# Nanobody variants against a ciliate ACB domain

The target is an acyl-CoA-binding (ACB) domain-containing protein from Ciliophora, and the sequence used may be just one domain of it.

Target sequence: MTIEEKFNKALNFIKEPPKGHPPVELTNQQKLTFYALFQQAKQGQCKGSQPSRLKIIERAKYDAWKALGNLSKEDSMNKYITELTKIAPNWDLPQPKL

The starting binder is a 120-residue nanobody (VHH): EVQLLESGGGLVQPGGSLRLSCAASGFTISDEFLSWVRQAPGKGPEWVSAIRTKLGPTDYADSVKGRFTISRDNSKNTLYLQMNSLRAEDTAVYYCAKDDLDKGDEPAYRGQGTLVTVSS

Computed backbone of the complex, before any changes:
Amino acid sequence: MTIEEKFNKALNFIKEPPKGHPPVELTNQQKLTFYALFQQAKQGQCKGSQPSRLKIIERAKYDAWKALGNLSKEDSMNKYITELTKIAPNWDLPQPKL
Amino acid sequence: EVQLLESGGGLVQPGGSLRLSCAASGFTISDEFLSWVRQAPGKGPEWVSAIRTKLGPTDYADSVKGRFTISRDNSKNTLYLQMNSLRAEDTAVYYCAKDDLDKGDEPAYRGQGTLVTVSS
Repeated sequence: MTIEEKFNKALNFIKEPPKGHPPVELTNQQKLTFYALFQQAKQGQCKGSQPSRLKIIERAKYDAWKALGNLSKEDSMNKYITELTKIAPNWDLPQPKL
Repeated sequence: EVQLLESGGGLVQPGGSLRLSCAASGFTISDEFLSWVRQAPGKGPEWVSAIRTKLGPTDYADSVKGRFTISRDNSKNTLYLQMNSLRAEDTAVYYCAKDDLDKGDEPAYRGQGTLVTVSS
């Protein structure tokens, strides 16, 4: 399985865990971390200006992505998978047939 | 149910200090997007300060930076705004607010506010 294939499996798991897996419960900090790693993996380094302080959520998302600096696409995918594995160690296991 | 209750406002002379409190119920404040917003008489709301998530980056409007300090006490589930070196232009009703990451920058939950009056 390529890193991209495993990364896409991880994305789909967070979005919609397969039957038999519990929903992934994330803290707000974890949500920002996954958002930032996804953006870095897809688009590379964060660009554009920091949003207005009035845009609390947009600014928090920007700051989390910007903080990844020049982390590579592949390293961002690996970190995403690593963080998911810490939260859901069995996420990549086959589902039992029902 | 999410509730926010501001307190600690009052009349203070220029150069004085106040500490505002925001008691939260219906959620724990430790990993939330929390802010202070103020509204002066006859004016629109102005963002003052924010503290974000468990790791707590703080941010301040330029007009209050160096004078105001946002903090929280997780054991009391309470957000604070320490206001020092108060000026007449700080006179406003102060609200604490909670934003939800999943809802973006839609209207936040807010309390009823607490009035701060800075006057000679």

The site covers two mostly helical stretches of the target, T27 to Y35 and R53 to D63. It mixes hydrophobic side chains such as L32, I56 and I57 with polar and charged ones. Both chains are numbered sequentially, not by an antibody scheme. All structures and binding effects here are computed, not measured.

## 1. L55N

L55N likely disfavors complex formation relative to the starting design. In CDR2, L55 rests against target Q29. The asparagine variant has no reliable pose, so lost packing is only a possible explanation. The start remains the incumbent, the best design so far.

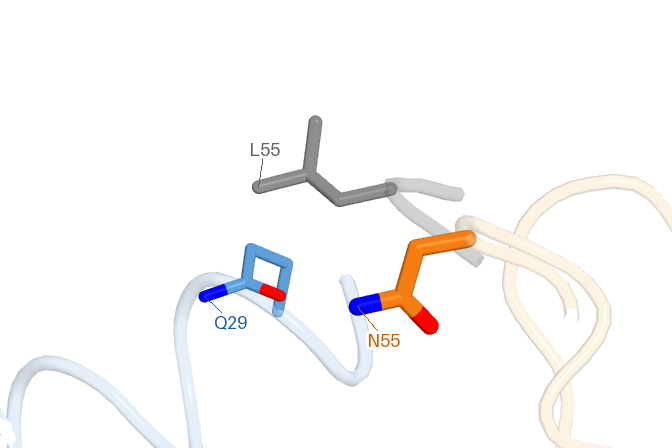
L55N beside target Q29, with the old side chain in gray, the new one in orange and the target in blue. Each close-up shows one of several predicted models, with close polar atoms joined by dashes; the text counts only contacts that most of the models share.

## 2. D99Y

Judged against the incumbent, the D99Y variant's predicted hold on the target is firmer. This CDR3 position lies against target I56 and I57 before and after the swap, and an aromatic ring plausibly suits those hydrophobic side chains better than a carboxylate does. Target N28 also changes hydrogen-bond partners, leaving binder D31 for E32 and the backbones of Y99 and L101. D99Y is carried forward.

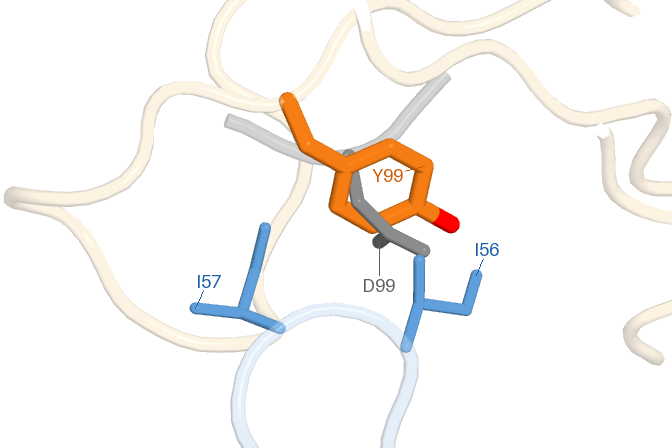
D99Y with target I56 and I57.

## 3. R52Y

Given R52Y, predicted binding stays about level. In CDR2, R52 touches target I56 and R59 and forms a salt bridge with D63, while sitting near the like charge of R59. Tyrosine keeps only the I56 contact. Giving up an attraction and a repulsion together may roughly cancel, and the incumbent keeps R52.

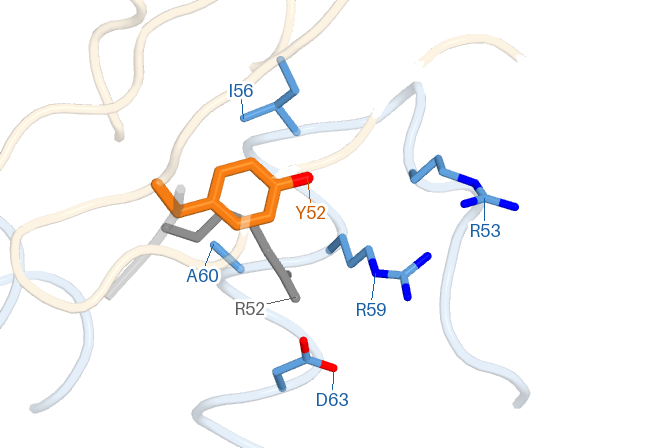
R52Y among target R53, I56, R59, A60 and D63.

## 4. D105N

For D105N, the expected affinity is essentially unaltered. D105 in CDR3 hydrogen-bonds to the backbone of target I56 and I57, close to the negative charge of E58. Asparagine preserves those bonds and adds a hydrogen bond to E58, while binder Y99 loses contact with target I57. The charge at 105 therefore looks dispensable, but the swap is not adopted.

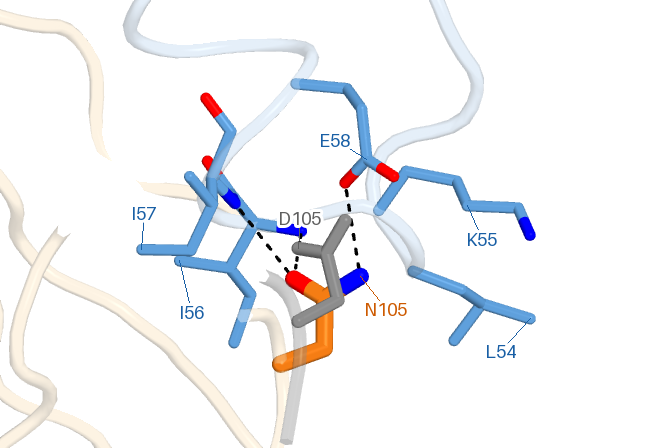
D105N alongside target L54 to E58.

## 5. D105L

Once D105L is made, the modeled interaction is severely undermined. Leucine is close to aspartate in shape, but its side chain cannot hydrogen-bond to the backbone of target I56 and I57. The variant cannot be placed with confidence, though the contrast with asparagine suggests that those bonds matter. D105 stays.

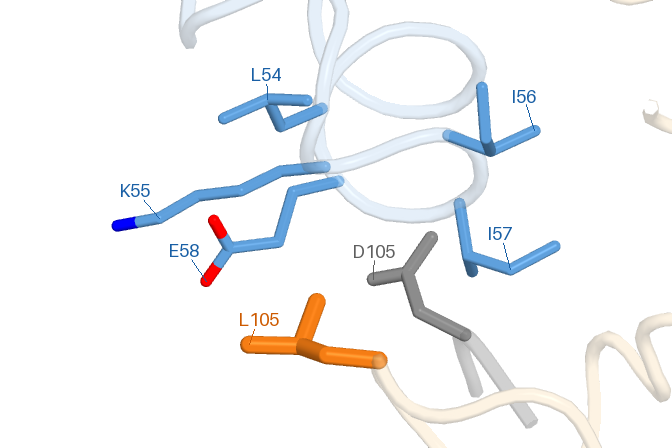
D105L with the target segment L54 to E58.

## 6. G104V

When G104V is modeled, the complex is destabilized. G104 in CDR3 only grazes target I57, and no dependable pose emerges for valine. A branched side chain may restrict the loop conformation next to binder D105, but that is an inference. Glycine is retained.

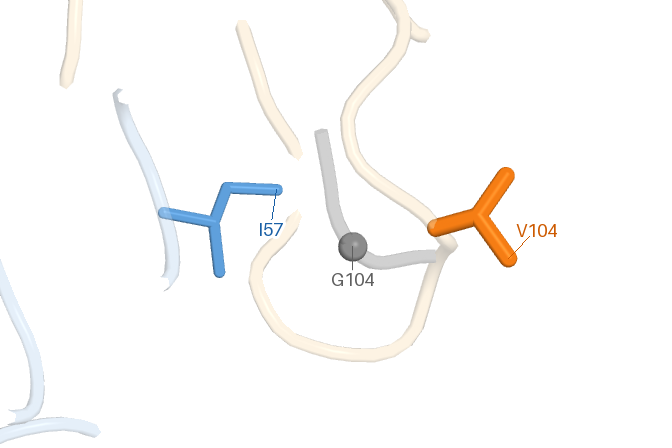
G104V near target I57.

## 7. D31L

D31L likely leaves complex formation about where it is. In the incumbent, this CDR1 residue leans on target T27, and leucine does the same. That contact appears to have no particular need for an acidic group. With nothing gained, the incumbent stands.

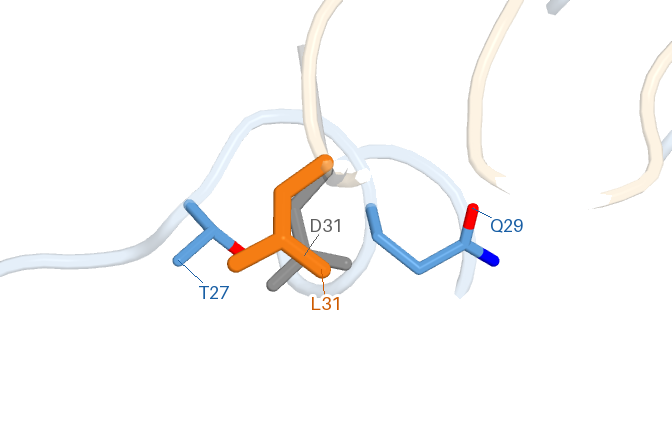
D31L with target T27 and Q29.

## 8. D105G

Against the incumbent, the D105G variant's computed hold is looser. Glycine gives up the hydrogen bonds to the backbone of target I56 and I57 and the packing on K55, leaving only a marginal touch on I57. Binder Y99 loses its I57 contact as well. The penalty is smaller than for leucine, perhaps because glycine puts no nonpolar bulk against the polar backbone. The swap is dropped.

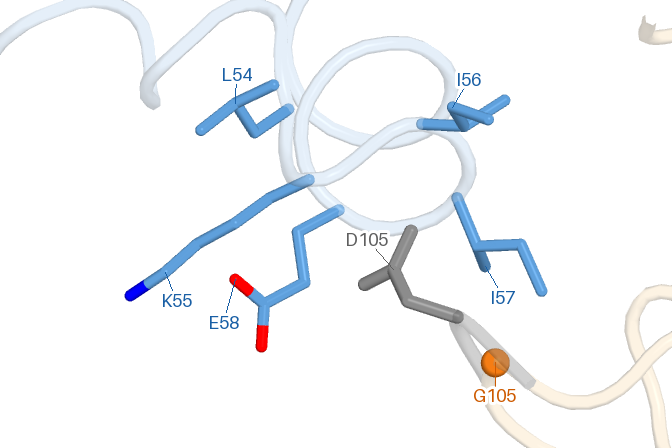
D105G facing target L54 to E58.

## 9. P57Y

With P57Y, predicted binding rises. Neither proline nor tyrosine at this CDR2 position makes a persistent target contact. Elsewhere, binder D31 leaves target T27 and regains its hydrogen bonds to N28, while the backbones of binder Y99 and L101 lose theirs. These exchanges do not clearly explain the gain, although removing proline might let CDR2 settle differently. The incumbent becomes P57Y/D99Y.

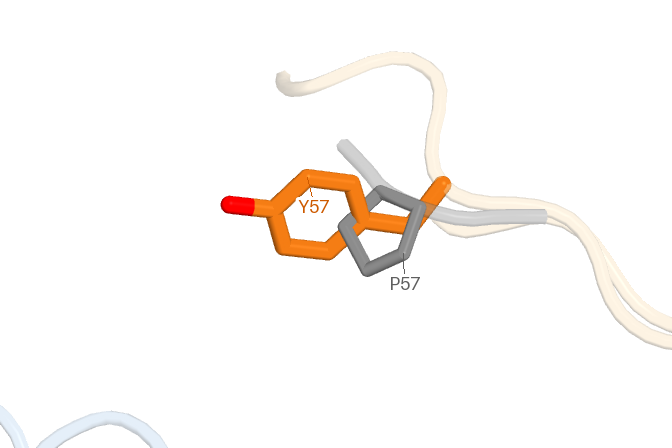
P57Y, with no target residue close enough to draw.

## 10. E32R

For E32R, the expected affinity is compromised. Both side chains at this CDR1 position merely brush target N28, and the small shifts elsewhere do not account for the loss. Reversing the charge may be unfavorable near a site rich in lysine and arginine, but no direct repulsion from binder R32 is seen. E32 stays.

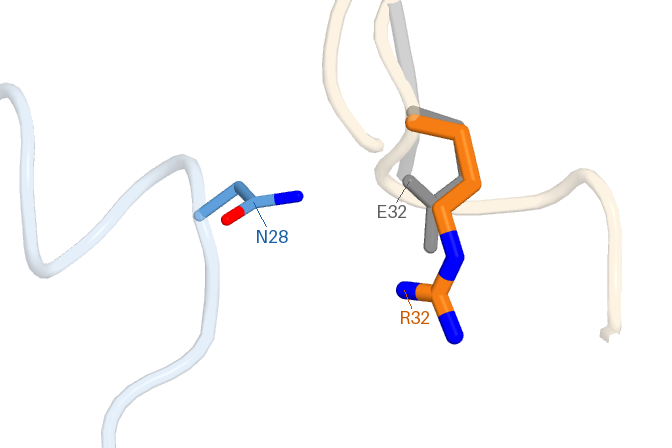
E32R near target N28.

## 11. L101Y

Once L101Y is made, the predicted interaction is strengthened. In CDR3, leucine contacts target K31, L32, I57 and K61, and tyrosine keeps all but I57. Its ring may fit better against L32 and the aliphatic stems of the lysines, with a hydroxyl that tolerates their charged ends. Binder K54 also comes to rest on target Q29, while binder F33 and A50 lose contact with I56. L101Y joins the incumbent.

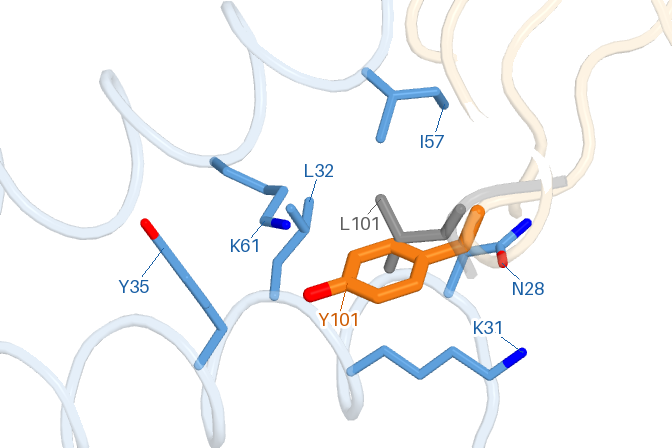
L101Y among target N28, K31, L32, Y35, I57 and K61.

## 12. L55N

When L55N is modeled on this incumbent, the complex is largely unaffected. L55 now scarcely reaches target Q29, which may be why the swap costs less than in trial 1, and asparagine makes no lasting contact. Binder R52 trades its contacts around target A60 and D63, including the salt bridge, for a hydrogen bond to Q29. The incumbent keeps L55.

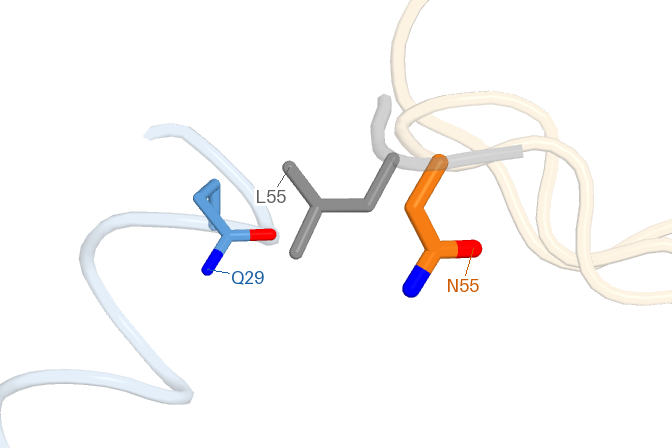
L55N with target Q29.

## 13. D105L

On this incumbent, D105L likely disfavors complex formation by a wide margin. Aspartate here hydrogen-bonds to the backbone of target I56, I57 and E58, and the leucine variant again lacks a trustworthy pose. The swaps adopted since trial 5 do not seem to relieve the need for a polar group, so D105 remains.

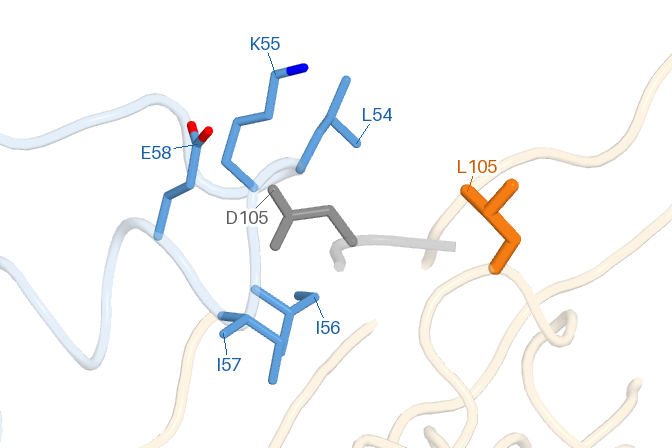
D105L laid onto the earlier design's pose, beside target L54 to E58.

## 14. L55Y

Compared with the incumbent, the L55Y variant's predicted hold is neither firmer nor looser. Tyrosine turns leucine's glancing contact with target Q29 into steady packing. Together with trial 12, this suggests that the contact contributes little in the current background. The swap is not kept.

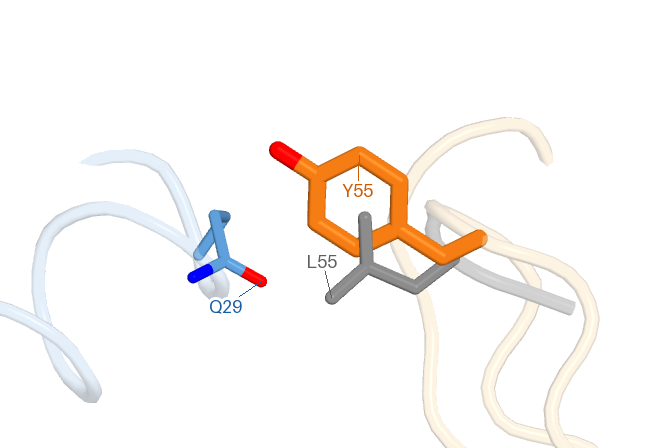
L55Y next to target Q29.

## 15. R52G

Given R52G, computed binding drops sharply. Glycine loses the packing on target A60 and the salt bridge with D63, and relieving the repulsion from target R59 does not compensate. The salt bridge disappears at no clear cost in trials 3 and 12, so the likelier cause is lost side-chain bulk or a more flexible CDR2. R52 is retained.

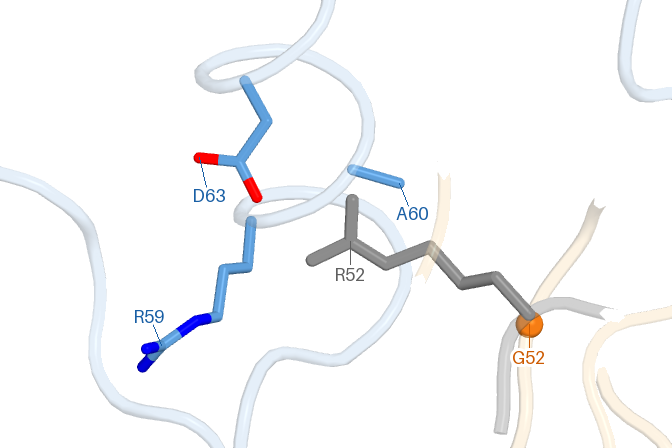
R52G with target R59, A60 and D63.

## 16. G104Y

For G104Y, the predicted affinity is compromised. Where glycine hardly meets target I57, tyrosine lies against I57 and K61 and hydrogen-bonds to K61. However, binder D105 loses its packing on I57. As with valine, a side chain here may disturb the loop, at a cost the added contacts do not repay. G104 stays.

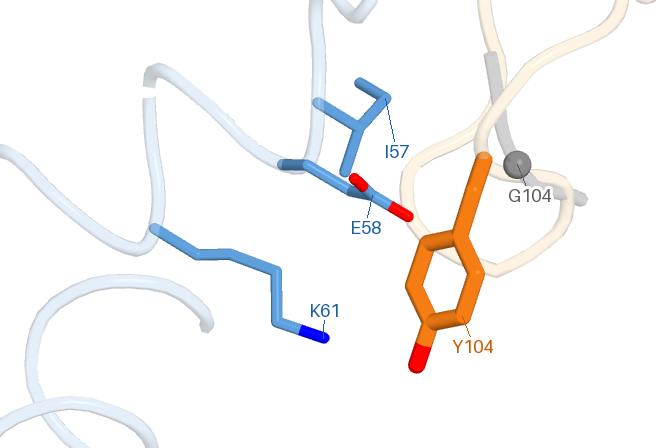
G104Y with target I57, E58 and K61.

## 17. Y101D

Once Y101D is made, the modeled interaction is badly undermined. Tyrosine nestles against target K31, L32 and K61, whereas the aspartate variant has no reliable placement. An acid might seem a natural partner for the lysines, but the better results with leucine and tyrosine suggest that this patch rewards nonpolar surface. Y101 is kept.

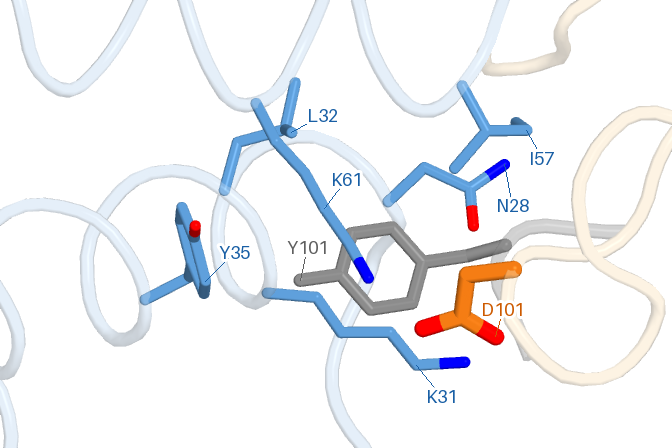
Y101D among target N28, K31, L32, Y35, I57 and K61.

## 18. D105Y

When D105Y is modeled, the complex is greatly destabilized. Tyrosine only skims target K55 and loses the hydrogen bonds to the backbone of I56, I57 and E58. New contacts from binder F33 to target I56, and from Y101 to the K31 backbone, do not make up for it. The ring is probably too large to sit where aspartate or asparagine does. The incumbent is unchanged.

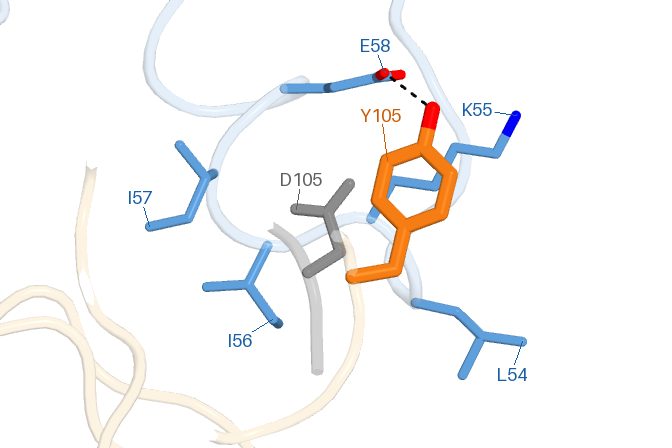
D105Y beside target L54 to E58.

## The best design

The best design is P57Y/D99Y/L101Y. It is predicted to bind far better than the start, and its interface is modeled with moderate confidence.

Final sequence: EVQLLESGGGLVQPGGSLRLSCAASGFTISDEFLSWVRQAPGKGPEWVSAIRTKLGYTDYADSVKGRFTISRDNSKNTLYLQMNSLRAEDTAVYYCAKYDYDKGDEPAYRGQGTLVTVSS

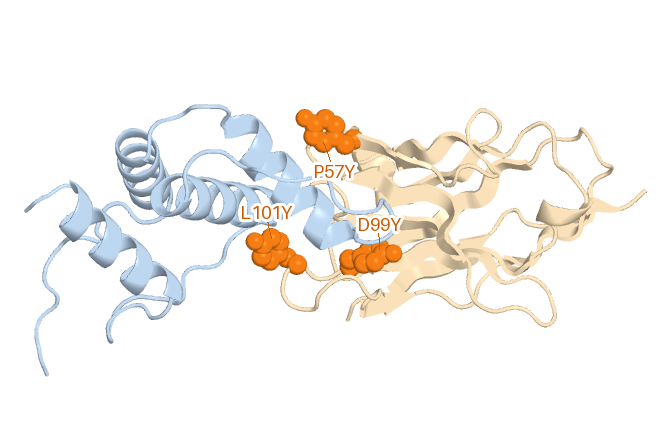
The final complex, with the target in pale blue, the binder in pale orange and the side chains changed by P57Y/D99Y/L101Y as orange spheres.

## What this target wants from a binder

The predictions favor a CDR3 that combines aromatic packing with hydrogen bonds to the target backbone. Tyrosine at binder position 99 covers target I56 and I57, and tyrosine at 101 lies against K31, L32 and K61. Position 105 needs a short hydrogen-bond acceptor, aspartate or asparagine, for the backbone around target I56 and I57. Glycine is the best residue tried at 104.

In CDR2, the predictions favor a large side chain at 52, either arginine or tyrosine, and tyrosine over proline at 57, apparently for indirect reasons. Binder position 31 tolerates leucine, and 55 tolerates change in the later background. Binder F33 and W47 supply further packing, while D59, D62 and D102 pair with target R59, R53 and K31 respectively, though no swap tests their importance.

The swaps to avoid, by these predictions, are leucine, tyrosine or glycine at 105, aspartate at 99 or 101, glycine at 52, arginine at 32 and added bulk at 104.